A phenylalanine on an exposed strand marks this site on a bacterial type II toxin-antitoxin ParE-like toxin domain, with leucines and several charged residues on the helices beside it.

Target sequence: MYEIRFTGAAGKYLKKVKEKGLRKAFQSALEEISSDPYIGELKTGDLAGVYCYNVYYSQTNYELAYKIYEEDGQMAVVILAGTRENFYNELKRYMK

Starting minibinder, 63 residues: DAAIEAEANDLLTESFFDQVGAFRDGVEEEEEEGHPEEEEHLLFSFQFAREKRALLRRLRALQ

Co-folded model of the target and the binder:
């Protein structure tokens, strides 16, 4: 099992999530990532090394972007959470 | 049983988002003043499997 850590950007988004059903959807997705973070889609190019996992809830696609660390104490760091609107542009800015 | 697992998942969700809500109390100040470890100071962690197991144990004891 991987420890899940969150950046300030990811946490900021998750604080805005108030709907119980959406909270459960994100929780379920994070449990799946913790169990096997390689289930996400590995990105390339400017986002090389970043995994993205889609969370579909109430006809909206939400995204979790994270990096995997296999050093001592396996860990996944969630960099950004959000919807597809401008998500990848925001993520590229975060990654440089 | 399925009902107990559903309750555990609900409690796990509440526990996680409670921690998300509390996370900003210690990190609202700017931690970037000449230090490269700002991402480390903004991170919090959650061990979903451990927390879920603890919740299941408690709920089963209360049957």
């Amino acid at each position: 099992m991987y420890e899940i850590r969150f950046t300030g950007a990811a946490g900021k988004y998750l604080k805005k999530v108030k709907e119980k059903g959406l909270r459960k959807a994100f929780q379920s997705a994070l449990e799946e990532i913790s169990s096997d973070p390689y289930i996400g889609e590995l990105k390339t190019g400017d986002l090389a090394g970043v995994y993205c996992y889609n969370v579909y809830y109430s006809q909206t696609n939400y995204e979790l972007a994270y990096k995997i660390y296999e050093e001592d104490g396996q860990m996944a760091v969630v960099i950004l959470a959000g919807t597809r609107e401008n998500f990848y542009n925001e993520l590229k800015r975060y990654m440089k | 049983d399925a009902a107990i697992e559903a309750e555990a998942n609900d409690l796990l969700t509440e526990s996680f988002f409670d921690q998300v809500g509390a996370f900003r109390d210690g990190v609202e100040e700017e931690e970037e003043e000449g230090h490269p470890e700002e991402e480390e100071h903004l991170l919090f962690s959650f061990q979903f499997a451990r927390e879920k197991r603890a919740l299941l144990r408690r709920l089963r004891a209360l049957q």

All structures and effects on binding here were computed from a modelled interface, and none was measured.

## R24→A + K52→R

Binder R24 lay against the like-charged target K15, while binder K52 formed a salt bridge with target E31. The prediction was that this mutant may well bind far more tightly than the start, and both edits were kept. A24 nestled against target G11, K12 and K15, and R52 preserved the bridge. Relief of repulsion and crowding is plausible, but neither edit was tested alone.

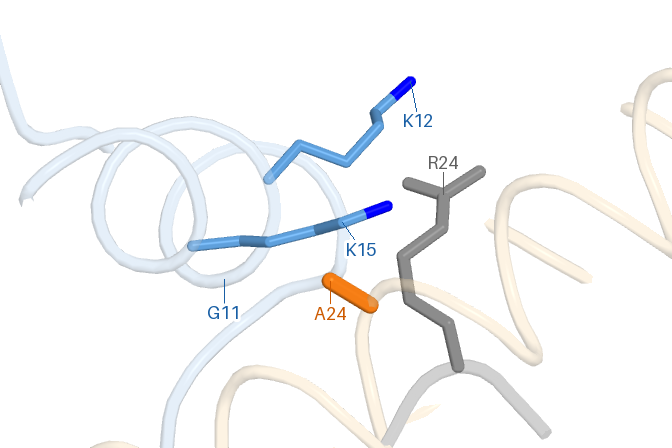
R24→A beside target G11, K12 and K15, with the old side chain gray, the new one orange and target residues blue. Dashes in these pictures mark polar contacts in a single prediction; the text goes by what most predictions agree on, which may be fewer bonds.

## N9→T

Binder N9 hydrogen-bonded to target Q27. The mutant was predicted to bind about as well as the best design so far and was set aside. T9 made no lasting contact, suggesting that the bond was dispensable.

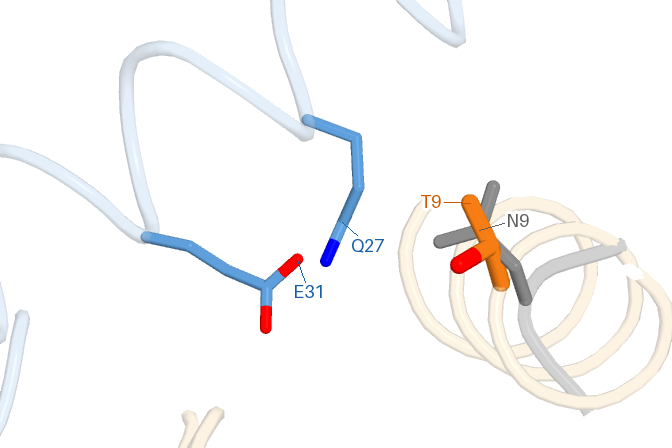
N9→T near target Q27 and E31.

## E39→A

E39, on the binder's second helix, formed a salt bridge with target K12. Against the best design so far, alanine raised predicted affinity and was carried forward. A39 had no stable target partner, so the contacts don't explain the gain.

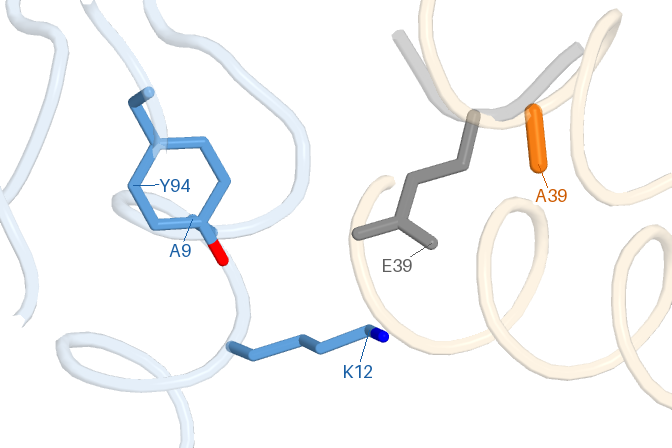
E39→A with target A9, K12 and Y94.

## F46→G

Binder F46 paired its strand backbone with target I4. As modelled, this mutant may well bind far less tightly than the best design so far, and it was dropped. No reliable bound arrangement emerged. Glycine can make the same backbone bond, but its flexibility and missing side chain may have destabilized the strand.

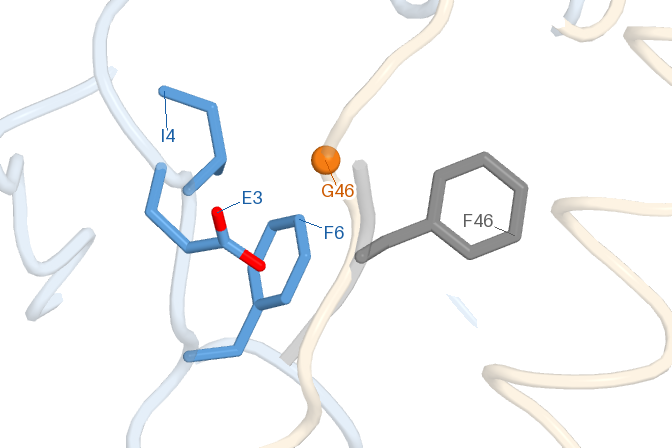
F46→G beside target E3, I4 and F6.

## N9→S

Binder N9 now only grazed target K24, Q27 and E31. The serine mutant was essentially no different from the best design so far in computed binding, so asparagine stayed. Like threonine, S9 held no contact, again suggesting a peripheral position.

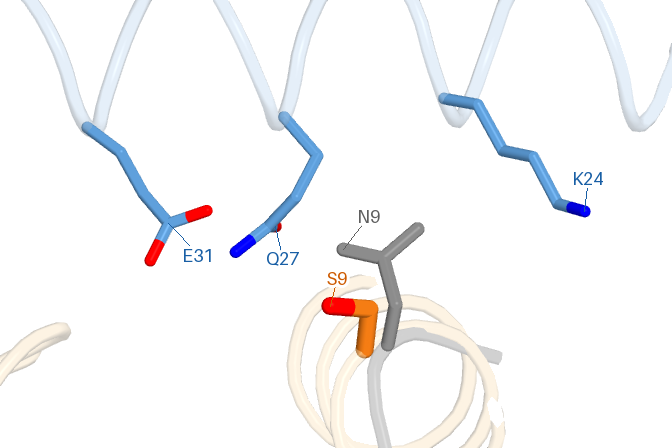
N9→S near target K24, Q27 and E31.

## E30→L

E30, on the binder's first helix, had no regular contact with the target. Leucine raised predicted affinity over the best design so far and was kept. L30 didn't engage the target either. It might have stabilized the helix by thinning a run of glutamates, though the contacts offer no explanation.

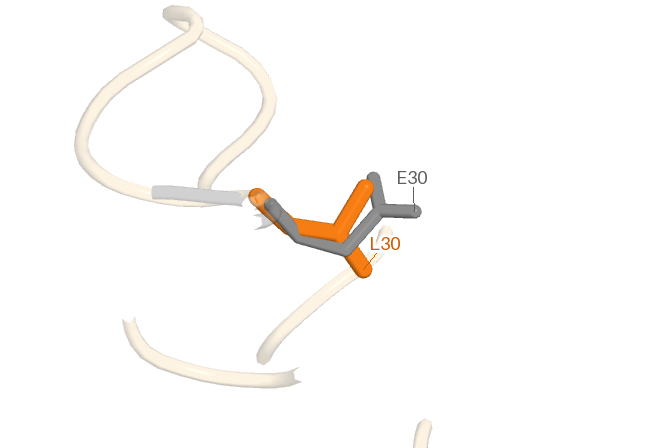
E30→L, with no target residue close enough to draw.

## L12→F + F48→S

Binder L12 rested on target Q27, and F48, on the binder's third helix, sat among target I4, F6, Q27, L30 and E31. The pair was predicted to bind far less tightly than the best design so far and was discarded. F12 only brushed target Q27, S48 lost the ring's contacts, and binder R52 lost its salt bridge. Emptying that hydrophobic patch probably hurt, but the two edits weren't separated.

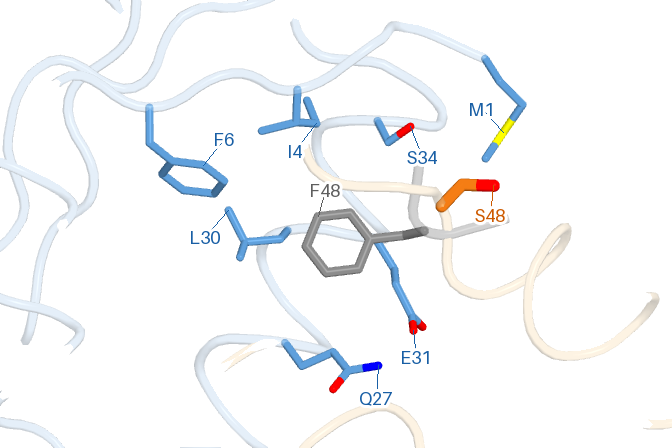
F48→S with target I4, F6, Q27, L30 and E31.

## V20→S

V20, on the binder's first helix, leaned against target L14. The mutant was a weaker predicted binder than the best design so far, so valine stayed. S20 merely skimmed target G11 and L14, and a small hydroxyl group likely made a poor partner for leucine.

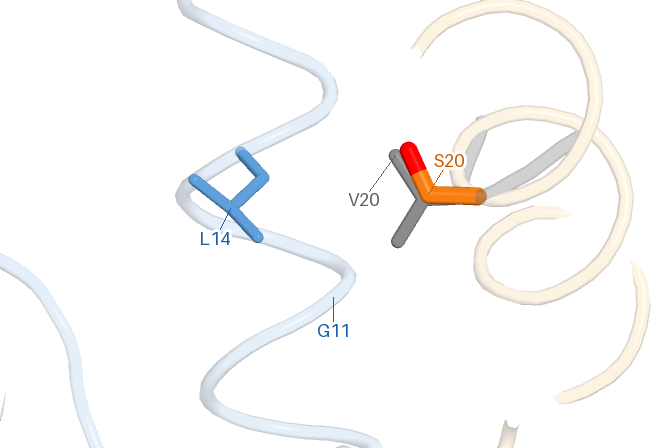
V20→S beside target G11 and L14.

## D10→E

Binder D10 formed a salt bridge with target K24. The edit left computed affinity about level with the best design so far and wasn't adopted. E10 made the same bridge, the flexible lysine presumably accommodating its extra length.

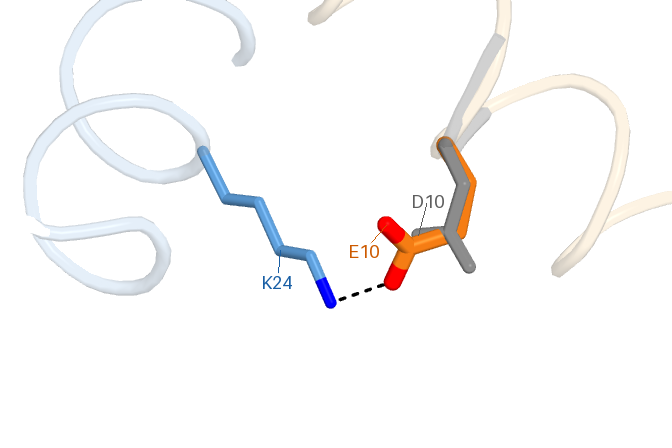
D10→E beside target K24.

## A24→F

Binder A24 fitted against target G11, K12 and K15. By prediction, the mutant may well bind far less tightly than the best design so far, and alanine stayed. F24 lay against target F6, T7, G8 and G11, while binder F23 lost target T7 and G8, and binder F16 lost target L14. The ring apparently displaced its neighbours. Together with the arginine result, this suggested room for only a small residue.

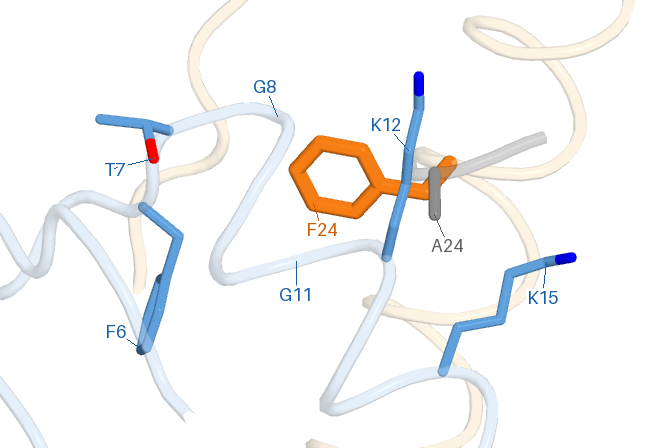
A24→F among target F6, T7, G8, G11, K12 and K15.

## L12→H

Binder L12 lay along target Q27. Histidine gave a weaker predicted binder than the best design so far and was dropped. H12 did hydrogen-bond to target Q27 and E31, but those bonds may not have repaid the cost of stripping water from polar groups and giving up leucine's packing.

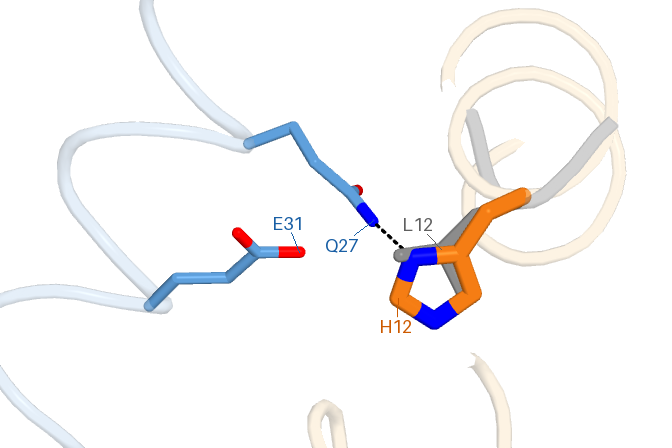
L12→H beside target Q27 and E31.

## F46→E + F48→M

Binder F46 paired with the backbone of target I4, and binder F48 covered the patch around target F6 and L30. Relative to the best design so far, these edits sharply lowered predicted affinity, and neither was kept. E46 sat near the like-charged target E3, and M48 only grazed target Q27. Repulsion and lost packing could both have contributed.

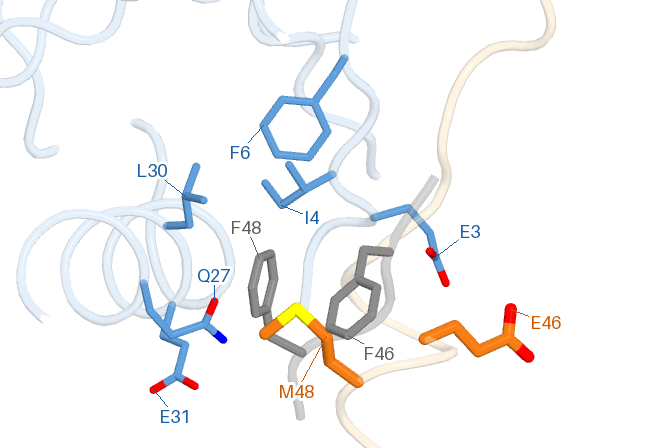
F46→E + F48→M with target E3, I4, F6, Q27, L30 and E31.

## Q47→N

Binder loop residue Q47 touched target E3. The mutant was expected to bind about as tightly as the best design so far, so glutamine stayed. The shorter N47 lost that contact, which apparently mattered little.

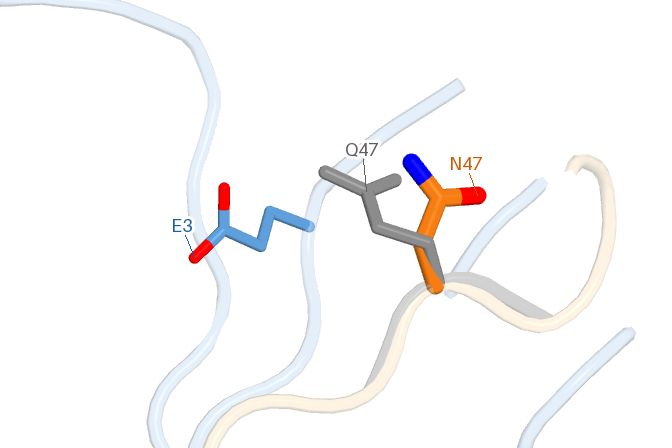
Q47→N near target E3.

## F48→L

Binder F48 spanned target I4 and F6 on the strand and Q27, L30 and E31 on the helix. This mutant was a weaker modelled binder than the best design so far and was set aside. L48 reached only target L30 and E31, suggesting that a side chain here needed the ring's reach as well as hydrophobicity.

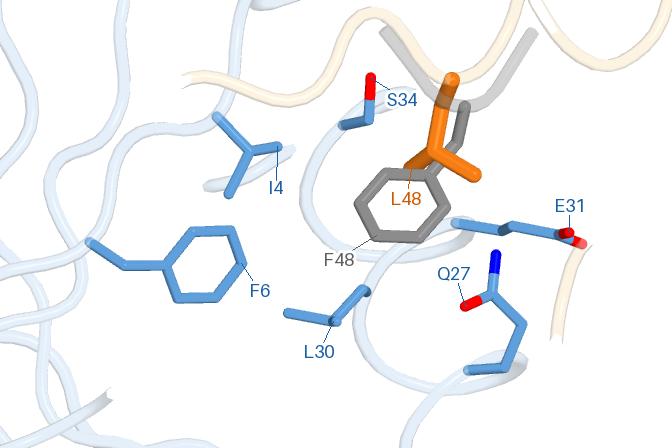
F48→L among target I4, F6, Q27, L30 and E31.

## L43→F

Binder loop residue L43 rested on target R5 and T7. Phenylalanine held predicted affinity near that of the best design so far and wasn't retained. F43 kept target T7 and exchanged R5 for V77, seemingly an even trade.

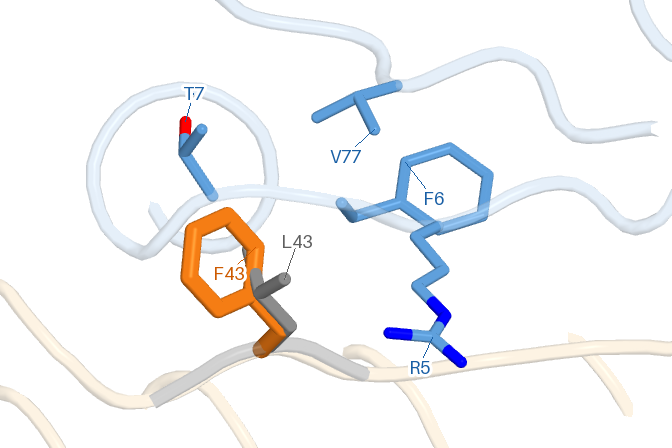
L43→F with target R5, F6, T7 and V77.

## T13→Q

Binder T13 touched target R23 and K24 and hydrogen-bonded to target Q27. As computed, the mutant may well bind as tightly as the best design so far, and threonine stayed. Q13 kept target R23 and the backbone hydrogen bond to Q27, while binder D10 lost its salt bridge. The contacts don't explain why the losses cost so little.

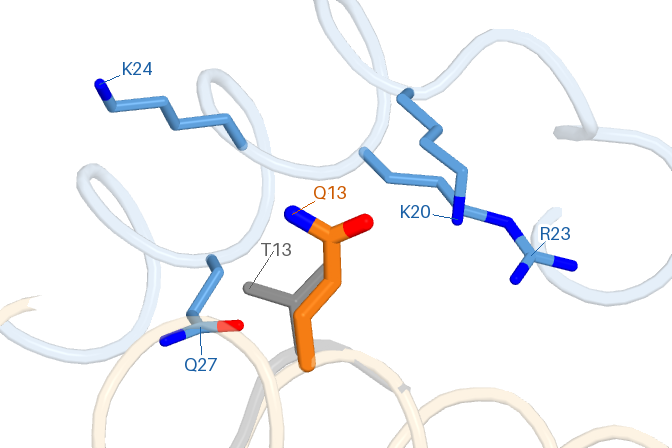
T13→Q near target K20, R23, K24 and Q27.

## E31→I

The binder's own E31 formed a salt bridge with target K12. In predicted binding, the mutant was much the same as the best design so far and wasn't kept. I31 had no persistent contact, so this bridge was probably worth little, as is common where water competes for the charges.

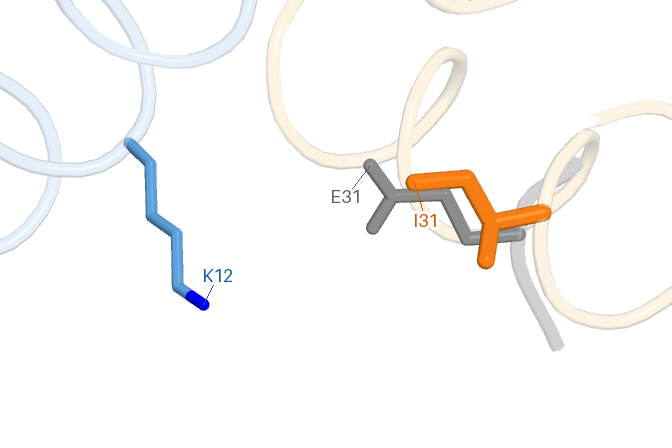
Binder E31→I near target K12.

## S45→D

S45, on the binder's strand, hydrogen-bonded to target E3 and R5. Aspartate left predicted affinity about level with the best design so far, so serine stayed. D45 lay near the negative target E3 and against the positive target R5, effects that may have cancelled.

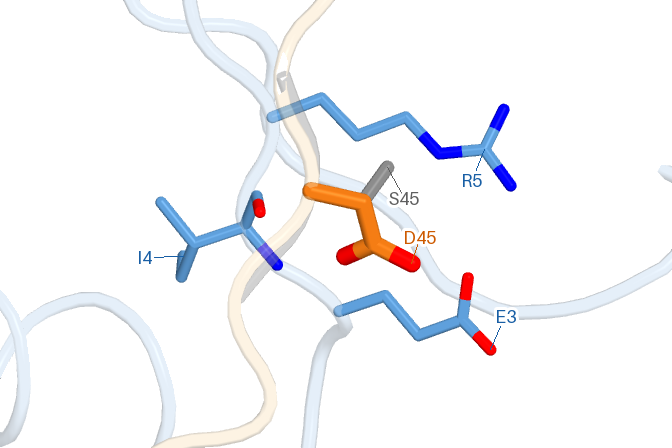
S45→D beside target E3, I4 and R5.

## What this target wants

The best design overall carried R24→A + E30→L + E39→A + K52→R and was predicted to bind far more tightly than the start.

Final sequence: DAAIEAEANDLLTESFFDQVGAFADGVEELEEEGHPEEAEHLLFSFQFARERRALLRRLRALQ

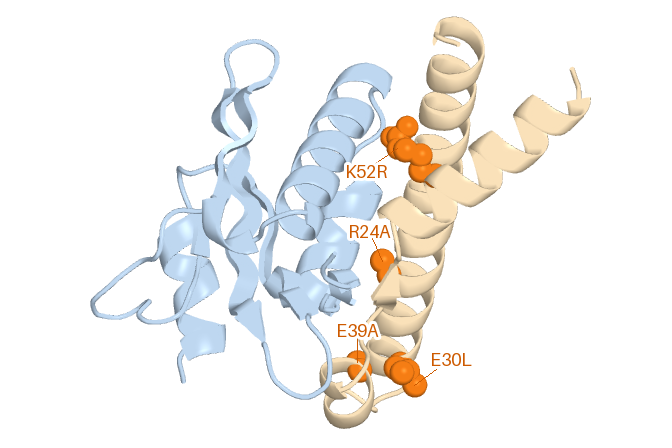
The final complex, with the target pale blue, the binder pale orange and side chains that differ from the start as orange spheres.

The predictions favored a binder strand whose F44 and F46 pair with the backbone of target F6 and I4, followed by a large aromatic at binder 48 reaching from that strand to target L30. On the binder's first helix, they favored nonpolar L12 and V20 and a small residue at 24. Binder F16 and F17 covered target L14 and its surroundings, though neither was varied.

Polar contacts from binder 9, 13, 31, 45 and 47 tolerated the substitutions tried, while 10 and 52 were tested only with their charges preserved. Leucine at binder 30 and alanine at 39 were preferred to glutamate without steady target contact. The predictions argued against glycine at binder 46, a smaller side chain at 48, polar residues at 12 or 20, and bulk at 24, and less certainly against positive charge at 24 or negative charge at 46.